# Side-chain replacements in a nanobody against a DUF2442 protein

The target was a bacterial DUF2442 domain-containing protein.

Target sequence, possibly a single domain: MLTEGAVINVVGAEYLHNYMLKVSFSDGAARVIDFGAFLSKSFHPQIRRYLDKSKFITFSVENGDLVWGECDLCFPVADLYENNIC

Starting nanobody, numbered sequentially along the chain: QVQLVESGGGLVQAGGSLRLSCVVSGSISNIQGLGWYRQAPGKQRELVAAILSNGEEVYVDSVKGRFTISKDNAKKTVYLQMNSLKPEDTADYFCNLNRAYSSGSNVWGQGTQVTVSS

Predicted complex (target, then binder):
Amino acid sequence: MLTEGAVINVVGAEYLHNYMLKVSFSDGAARVIDFGAFLSKSFHPQIRRYLDKSKFITFSVENGDLVWGECDLCFPVADLYENNIC
Amino acid sequence: QVQLVESGGGLVQAGGSLRLSCVVSGSISNIQGLGWYRQAPGKQRELVAAILSNGEEVYVDSVKGRFTISKDNAKKTVYLQMNSLKPEDTADYFCNLNRAYSSGSNVWGQGTQVTVSS
Repeated sequence: MLTEGAVINVVGAEYLHNYMLKVSFSDGAARVIDFGAFLSKSFHPQIRRYLDKSKFITFSVENGDLVWGECDLCFPVADLYENNIC
Repeated sequence: QVQLVESGGGLVQAGGSLRLSCVVSGSISNIQGLGWYRQAPGKQRELVAAILSNGEEVYVDSVKGRFTISKDNAKKTVYLQMNSLKPEDTADYFCNLNRAYSSGSNVWGQGTQVTVSS
């Protein structure tokens, strides 16, 4: 868990394979995060659409956040940092 | 600083072919993805094809078997070979470079128009 009150931003993301990204943070940390379980467990079609690889790989880093679309899919940075999305 | 310049768009009859080129100026290190998006009037921009840092090529289903992405590292150029073109392929095509380990990771070209007539 991050230190309370810490400000950490996403500074990079790289597709590895399947639904796995290597996410880099402003403190120099990096995490390999598997989004597959989250996407597969969702009942929402607008989230499940990202199981299509051509849509999944359209992620970007914007203003310190990892986003898809206009935050159609996005996660709190702390959840990414602690790998608390699976 | 990275810039992307597309070329090769134009008017073509259905069933025809075009090859788009995108020249990358600047550093091409730390690239997570390099490829092509398209946007038709009134639609959202969608991925067409990309080459990822692991070498994997990704295509939207509607172009599989018809479009081929490739790159020439010596020329810093990515290509989209578009065969068996259909009127629904009509769109503005944009080159895109996404960087790993970099803030403000997306870089876009100005686009090149492809129009497929029946």

All structures and binding effects reported here were computed, and none was measured.

## CDR2 and CDR3 contacts

Trial 1 changed the binder's tyrosine 59 to leucine in CDR2 and serine 102 to methionine in CDR3. Tyr59 had grazed target Ser54, and Ser102 had made a backbone hydrogen bond with target Val11. Against the starting design, which was the current lead, the variant was at a disadvantage in predicted binding. It could not be placed reliably on the target, and neither replacement could be singled out.

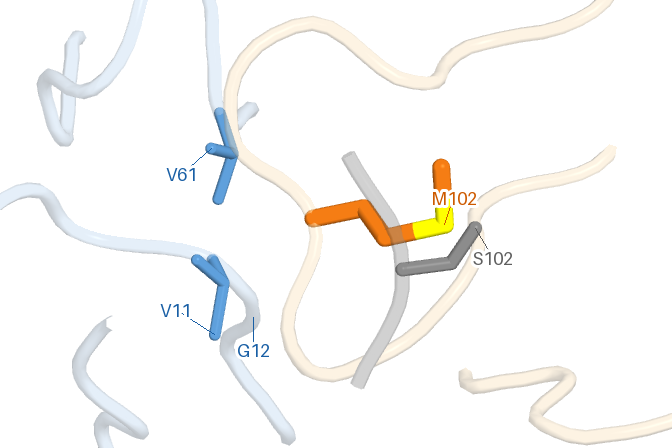
Serine 102 to methionine, laid onto the earlier pose near target Val11, Gly12 and Val61, with the old side chain gray, the new one orange and target residues blue. Here and below, any dashes link polar atoms that lie close in one sampled model; the text counts only contacts that most of the models share.

Trial 2 changed serine 105 to arginine in CDR3, where the serine had hydrogen-bonded to the backbone of target Val61. With this replacement, the predicted verdict was impaired binding. The variant's position was uncertain, but a long side chain may fit poorly so close to the target's strand.

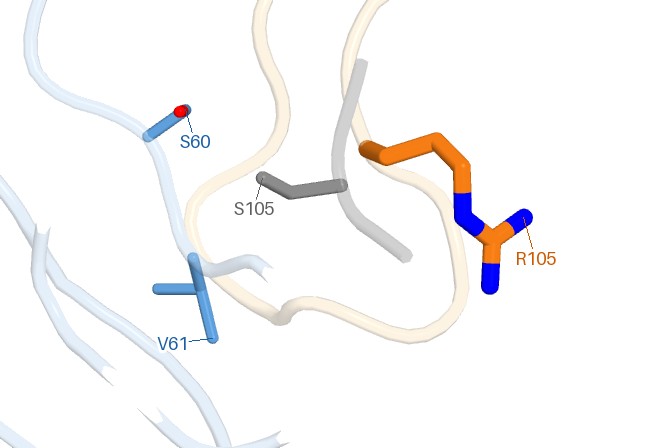
Serine 105 to arginine, with target Ser60 and Val61.

Trial 3 changed glutamate 56 to leucine in CDR2. The glutamate had lain in light contact with target Tyr15 and Lys53. Once leucine was in place, the binder was predicted to hold the target more loosely. No dependable binding geometry emerged, though losing a negative charge near the lysine was a plausible cause.

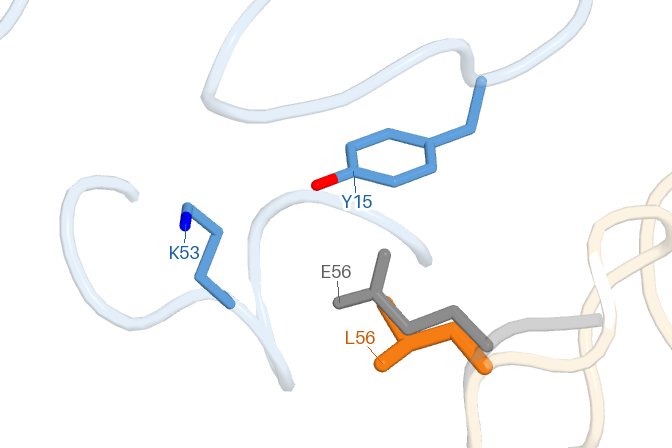
Glutamate 56 to leucine, with target Tyr15 and Lys53.

## Loop contacts around target Tyr15 and Val61

Trial 4 changed glutamine 32 to serine in CDR1. The glutamine had rested against target Glu14, Tyr15 and Phe59 and hydrogen-bonded to the Tyr15 backbone. This binder was computed to bind more weakly than the current lead. Its placement was unresolved, but serine was probably too short to supply the same packing and hydrogen bond.

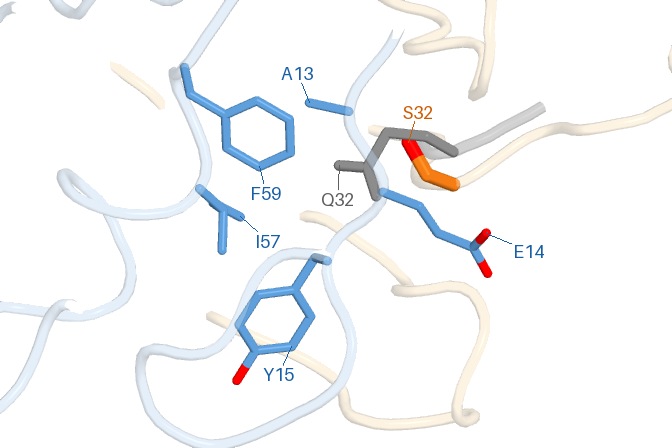
Glutamine 32 to serine, with target Ala13, Glu14, Tyr15, Ile57 and Phe59.

Trial 5 changed glutamate 56 to alanine and serine 103 to lysine. Glu56 had skirted target Tyr15 and Lys53, while Ser103 in CDR3 had brushed target Val11. As a result of the pair, predicted affinity was lost. The complex could not be modelled with confidence. Removal of the acid again fitted the loss, although the new lysine could have contributed.

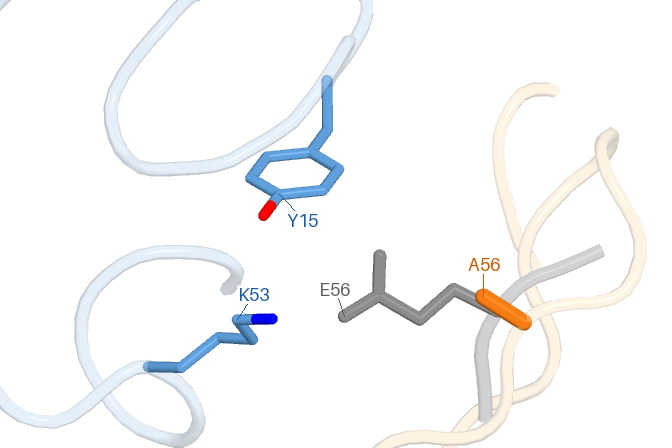
Glutamate 56 to alanine, laid onto the earlier pose beside target Tyr15 and Lys53.

Trial 6 changed serine 105 to threonine, revisiting the residue that bonded to the backbone of target Val61. In predicted binding, the advantage went to the current lead. The variant had no well-defined pose. Because threonine retains a hydroxyl, the result suggested that even an added methyl group was awkward here.

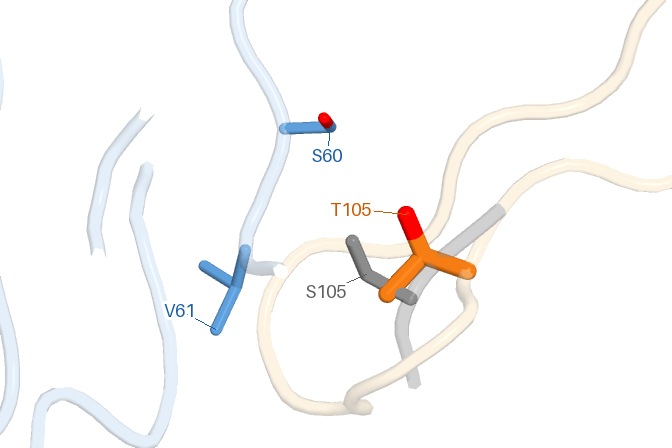
Serine 105 to threonine, with target Ser60 and Val61.

Trial 7 changed alanine 100 to valine and glycine 104 to serine, both in CDR3. Ala100 had made marginal contact with target Ala13 and Glu14, and Gly104 with target Val61. With both introduced, the computed verdict was impairment. No trustworthy contacts were available to explain it or to separate the replacements.

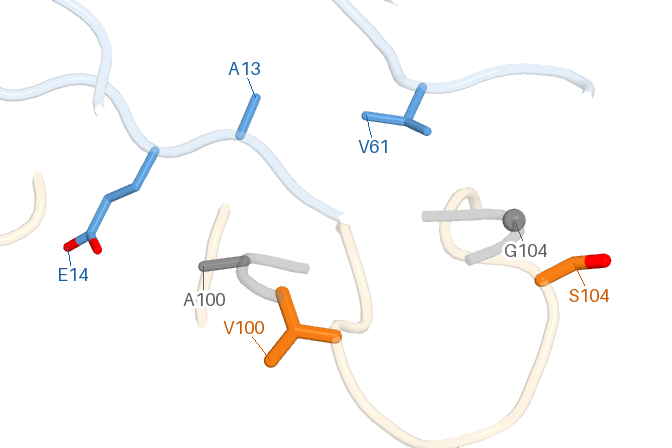
Alanine 100 to valine and glycine 104 to serine, laid onto the earlier pose near target Ala13, Glu14 and Val61.

Trial 8 changed glutamate 56 to arginine, reversing the charge that lay near target Tyr15 and Lys53. The resulting binder was expected to bind more loosely. Its orientation was uncertain, but the outcome agreed with the leucine and alanine variants, and arginine may also have repelled the lysine.

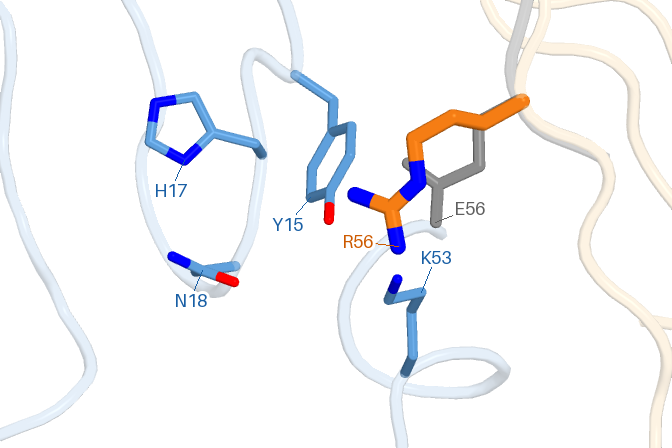
Glutamate 56 to arginine, laid onto the earlier pose near target Tyr15, His17, Asn18 and Lys53.

## CDR1 and CDR3 at the target's helix and strands

Trial 9 changed glycine 33 to arginine in CDR1, where the glycine had made no consistent contact with the target. This binder was predicted to bind far more strongly and became the current lead. Arg33 hydrogen-bonded to the backbone of target Ile57 and Phe59 and lay against Thr58. Its length and hydrogen-bond donors probably let it reach backbone carbonyls at the end of a target helix that glycine had left unused.

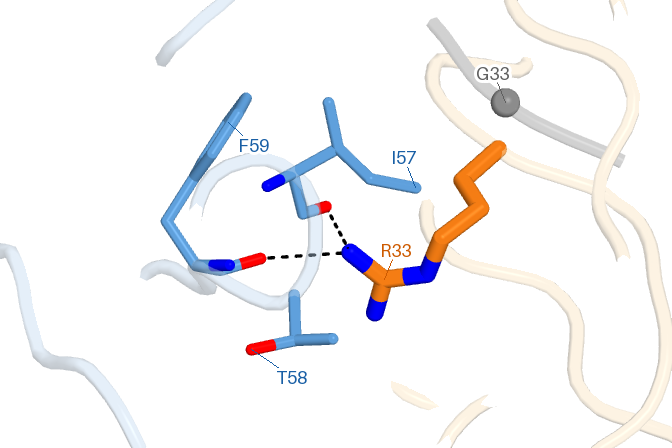
Glycine 33 to arginine, with target Ile57, Thr58 and Phe59.

Trial 10 changed alanine 100 to isoleucine. In the current lead, the alanine had formed a backbone hydrogen bond with target Ala13. Predicted affinity was gained, and the replacement was carried forward alongside Arg33. Ile100 kept the bond and added packing against target Glu14, while binder Gln32 gained contact with target Tyr15 and binder Tyr101 left target Ser24. The larger nonpolar side chain likely covered the glutamate's carbon stem. The earlier valine, paired with another replacement and lacking Arg33, had not been an equivalent test.

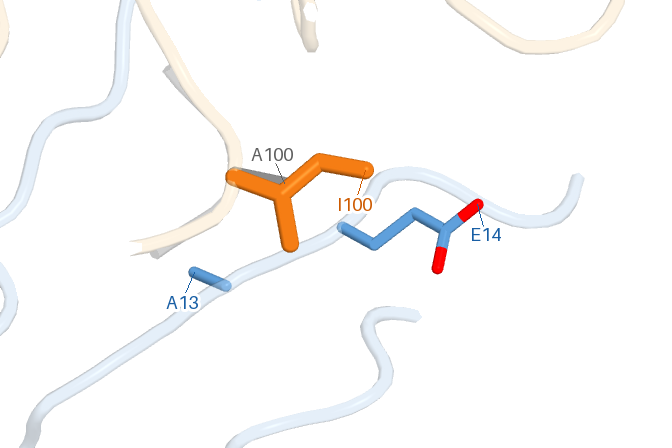
Alanine 100 to isoleucine, with target Ala13 and Glu14.

## CDR2 and the interface rim

Trial 11 changed tyrosine 59 to glycine, at a position that had only grazed target Ser54. The comparison of predicted binding favored the current lead. Glycine kept the same faint contact, so the contacts did not explain the loss. Tyrosine may have supported the binder's own structure, which would also fit the leucine variant.

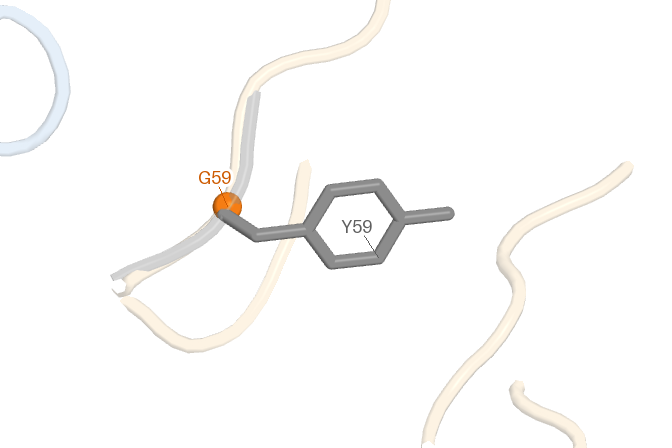
Tyrosine 59 to glycine, with no target residue close enough to be drawn.

Trial 12 changed the binder's serine 53 to glycine and asparagine 54 to serine. Ser53 had hydrogen-bonded to target Glu14, and Asn54 to the backbone of target Leu16. The predicted verdict was essentially no change, and the current lead was retained. Both bonds disappeared, while binder Arg33 gained one to the backbone of target Thr58. The lost bonds may have been worth little in competition with water, or the new one may have offset them.

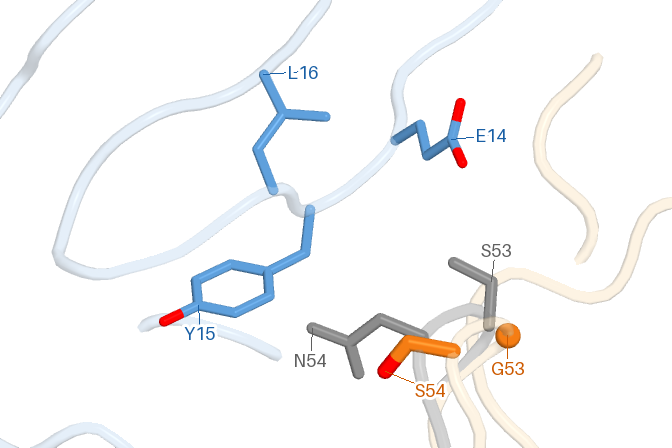
Serine 53 to glycine and asparagine 54 to serine, with target Glu14, Tyr15 and Leu16.

Trial 13 changed glutamate 56 to asparagine and glycine 104 to lysine. In the current lead, Glu56 had formed a salt bridge with target Lys53, and Gly104 had made no lasting contact. With both in place, the binder was predicted to bind more loosely. The salt bridge vanished, as did packing of binder Val58 against that lysine. Lys104 merely brushed target Val61 and Glu62, although binder Ser103 and Ser105 gained backbone bonds with target Asn63 and Val61, respectively. Given the other variants at position 56, the missing acid was the likelier cause.

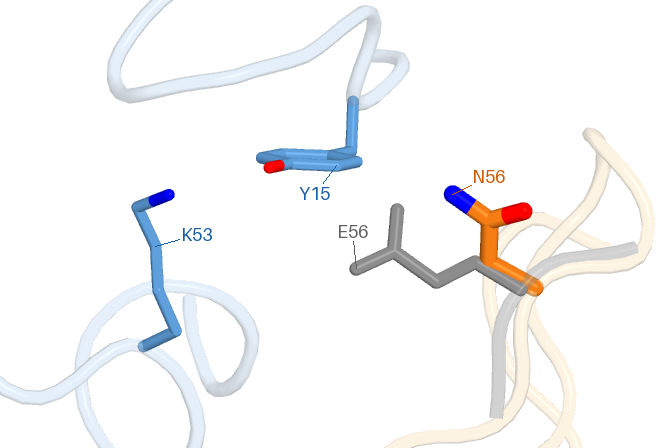
Glutamate 56 to asparagine, with target Tyr15 and Lys53.

## CDR3 between the target's strands

Trial 14 changed isoleucine 100 to asparagine and serine 103 to tyrosine. Ile100 had bonded through its backbone to target Ala13 and packed against Glu14, whereas Ser103 had lacked a stable contact. This binder was computed to bind more weakly than the current lead. Asn100 kept the backbone bond but not the packing, Tyr103 found no steady partner, and binder Tyr101 lost contact with target Gly12. Reduced nonpolar packing was a plausible cause, though neither replacement was isolated.

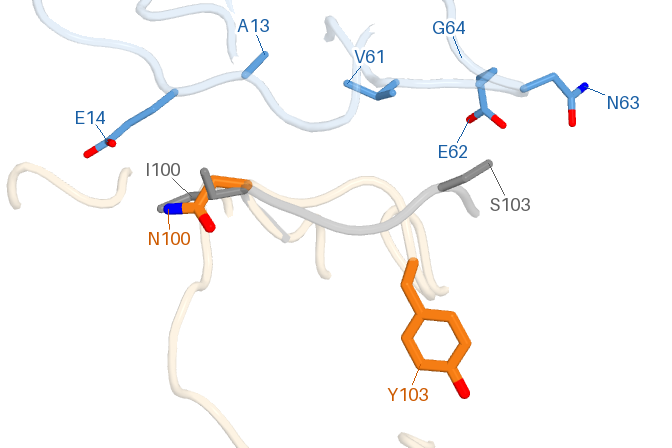
Isoleucine 100 to asparagine and serine 103 to tyrosine, with target Ala13, Glu14, Val61, Glu62, Asn63 and Gly64.

Trial 15 changed glycine 104 to lysine and serine 105 to glycine. Neither residue had held a steady target contact in the current lead. As a result of the pair, predicted affinity rose, and both were carried forward. Lys104 only skimmed target Val61 and Glu62, but the Gly105 backbone bonded to the Val61 backbone and to Glu62. Binder Ser103 gained a backbone bond with target Asn63, and binder Asn98 and Asn106 gained hydrogen bonds to target Ser60. Glycine may have let the loop settle against the strand, consistent with the arginine and threonine results. However, some of the same backbone bonds had accompanied Lys104 in trial 13, so the credit belonged to the pair.

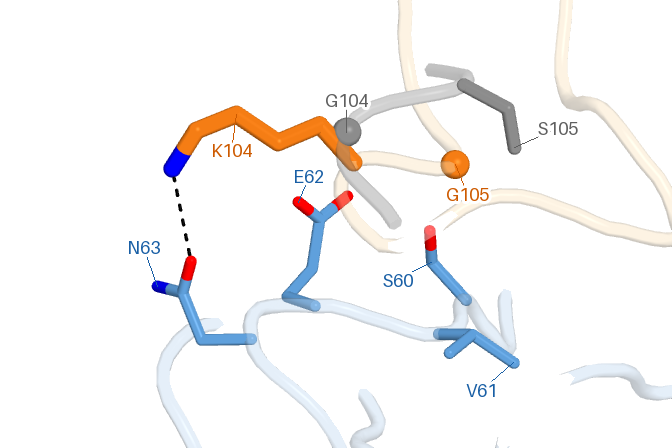
Serine 105 to glycine and glycine 104 to lysine, with target Ser60, Val61, Glu62 and Asn63.

Trial 16 changed serine 103 to tyrosine and asparagine 106 to tyrosine. Ser103 had made the backbone bond with target Asn63, while Asn106 had bonded to target Ser60 and, through its backbone, to Glu62. In predicted binding, the current lead held a large advantage. Tyr103 only brushed target Val61 and Asn63, and Tyr106 rested on Ser60 without the former bonds. The bonds from binder Asn98 to target Ser60 and binder Gly105 to target Glu62 were also lost. One or both rings probably disrupted the closely fitted polar network.

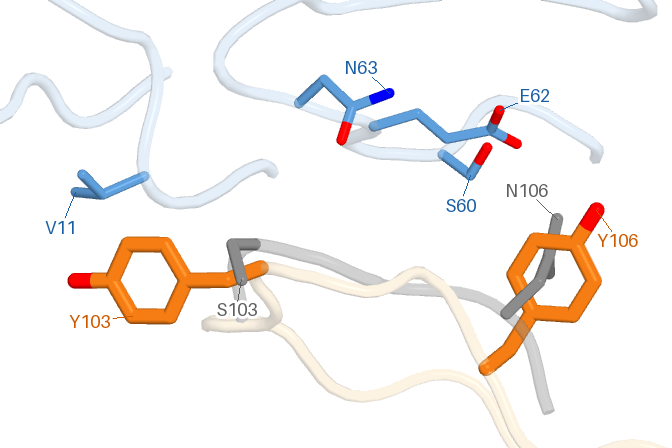
Asparagine 106 to tyrosine and serine 103 to tyrosine, with target Val11, Ser60, Glu62 and Asn63.

## The overall interface

The best design came from trial 15 and carried Arg33, Ile100, Lys104 and Gly105. It had a confidently modelled interface and was predicted to bind far better than the starting nanobody.

Final sequence: QVQLVESGGGLVQAGGSLRLSCVVSGSISNIQRLGWYRQAPGKQRELVAAILSNGEEVYVDSVKGRFTISKDNAKKTVYLQMNSLKPEDTADYFCNLNRIYSSKGNVWGQGTQVTVSS

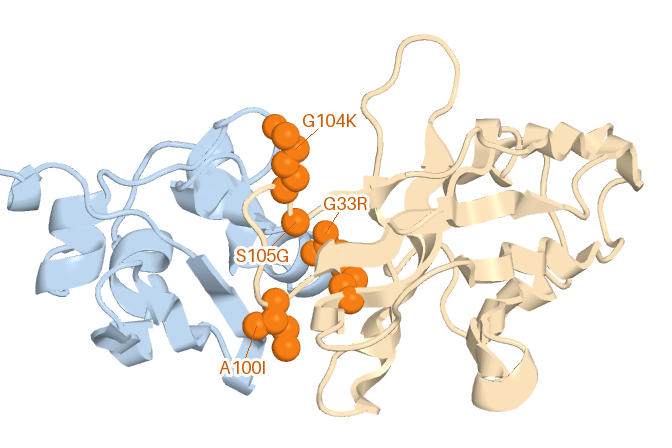
The final complex, with the target pale blue, the binder pale orange and side chains that differ from the start as orange spheres.

The predictions favored a binder that engaged the target's exposed backbone. In CDR1, this meant arginine at position 33 to reach target Ile57 and Phe59, and glutamine at 32 to reach Tyr15. CDR3 bonded along target Val11 and Ala13 on one side and Ser60 to Asn63 on the other. It did best with nonpolar isoleucine at 100, the Lys104 and Gly105 pair, and small polar residues at 103 and 106. In CDR2, the predictions favored glutamate at 56 opposite target Lys53 and tyrosine at 59, while the hydrogen bonds from binder positions 53 and 54 appeared dispensable. Binder Tyr37, Leu47, Leu52 and Val58 packed against the target's helix but were never varied.

The changes to avoid, on these predictions, were removing the acid at 56, shortening Gln32, stripping Tyr59, enlarging residue 105 and placing aromatic rings at both 103 and 106.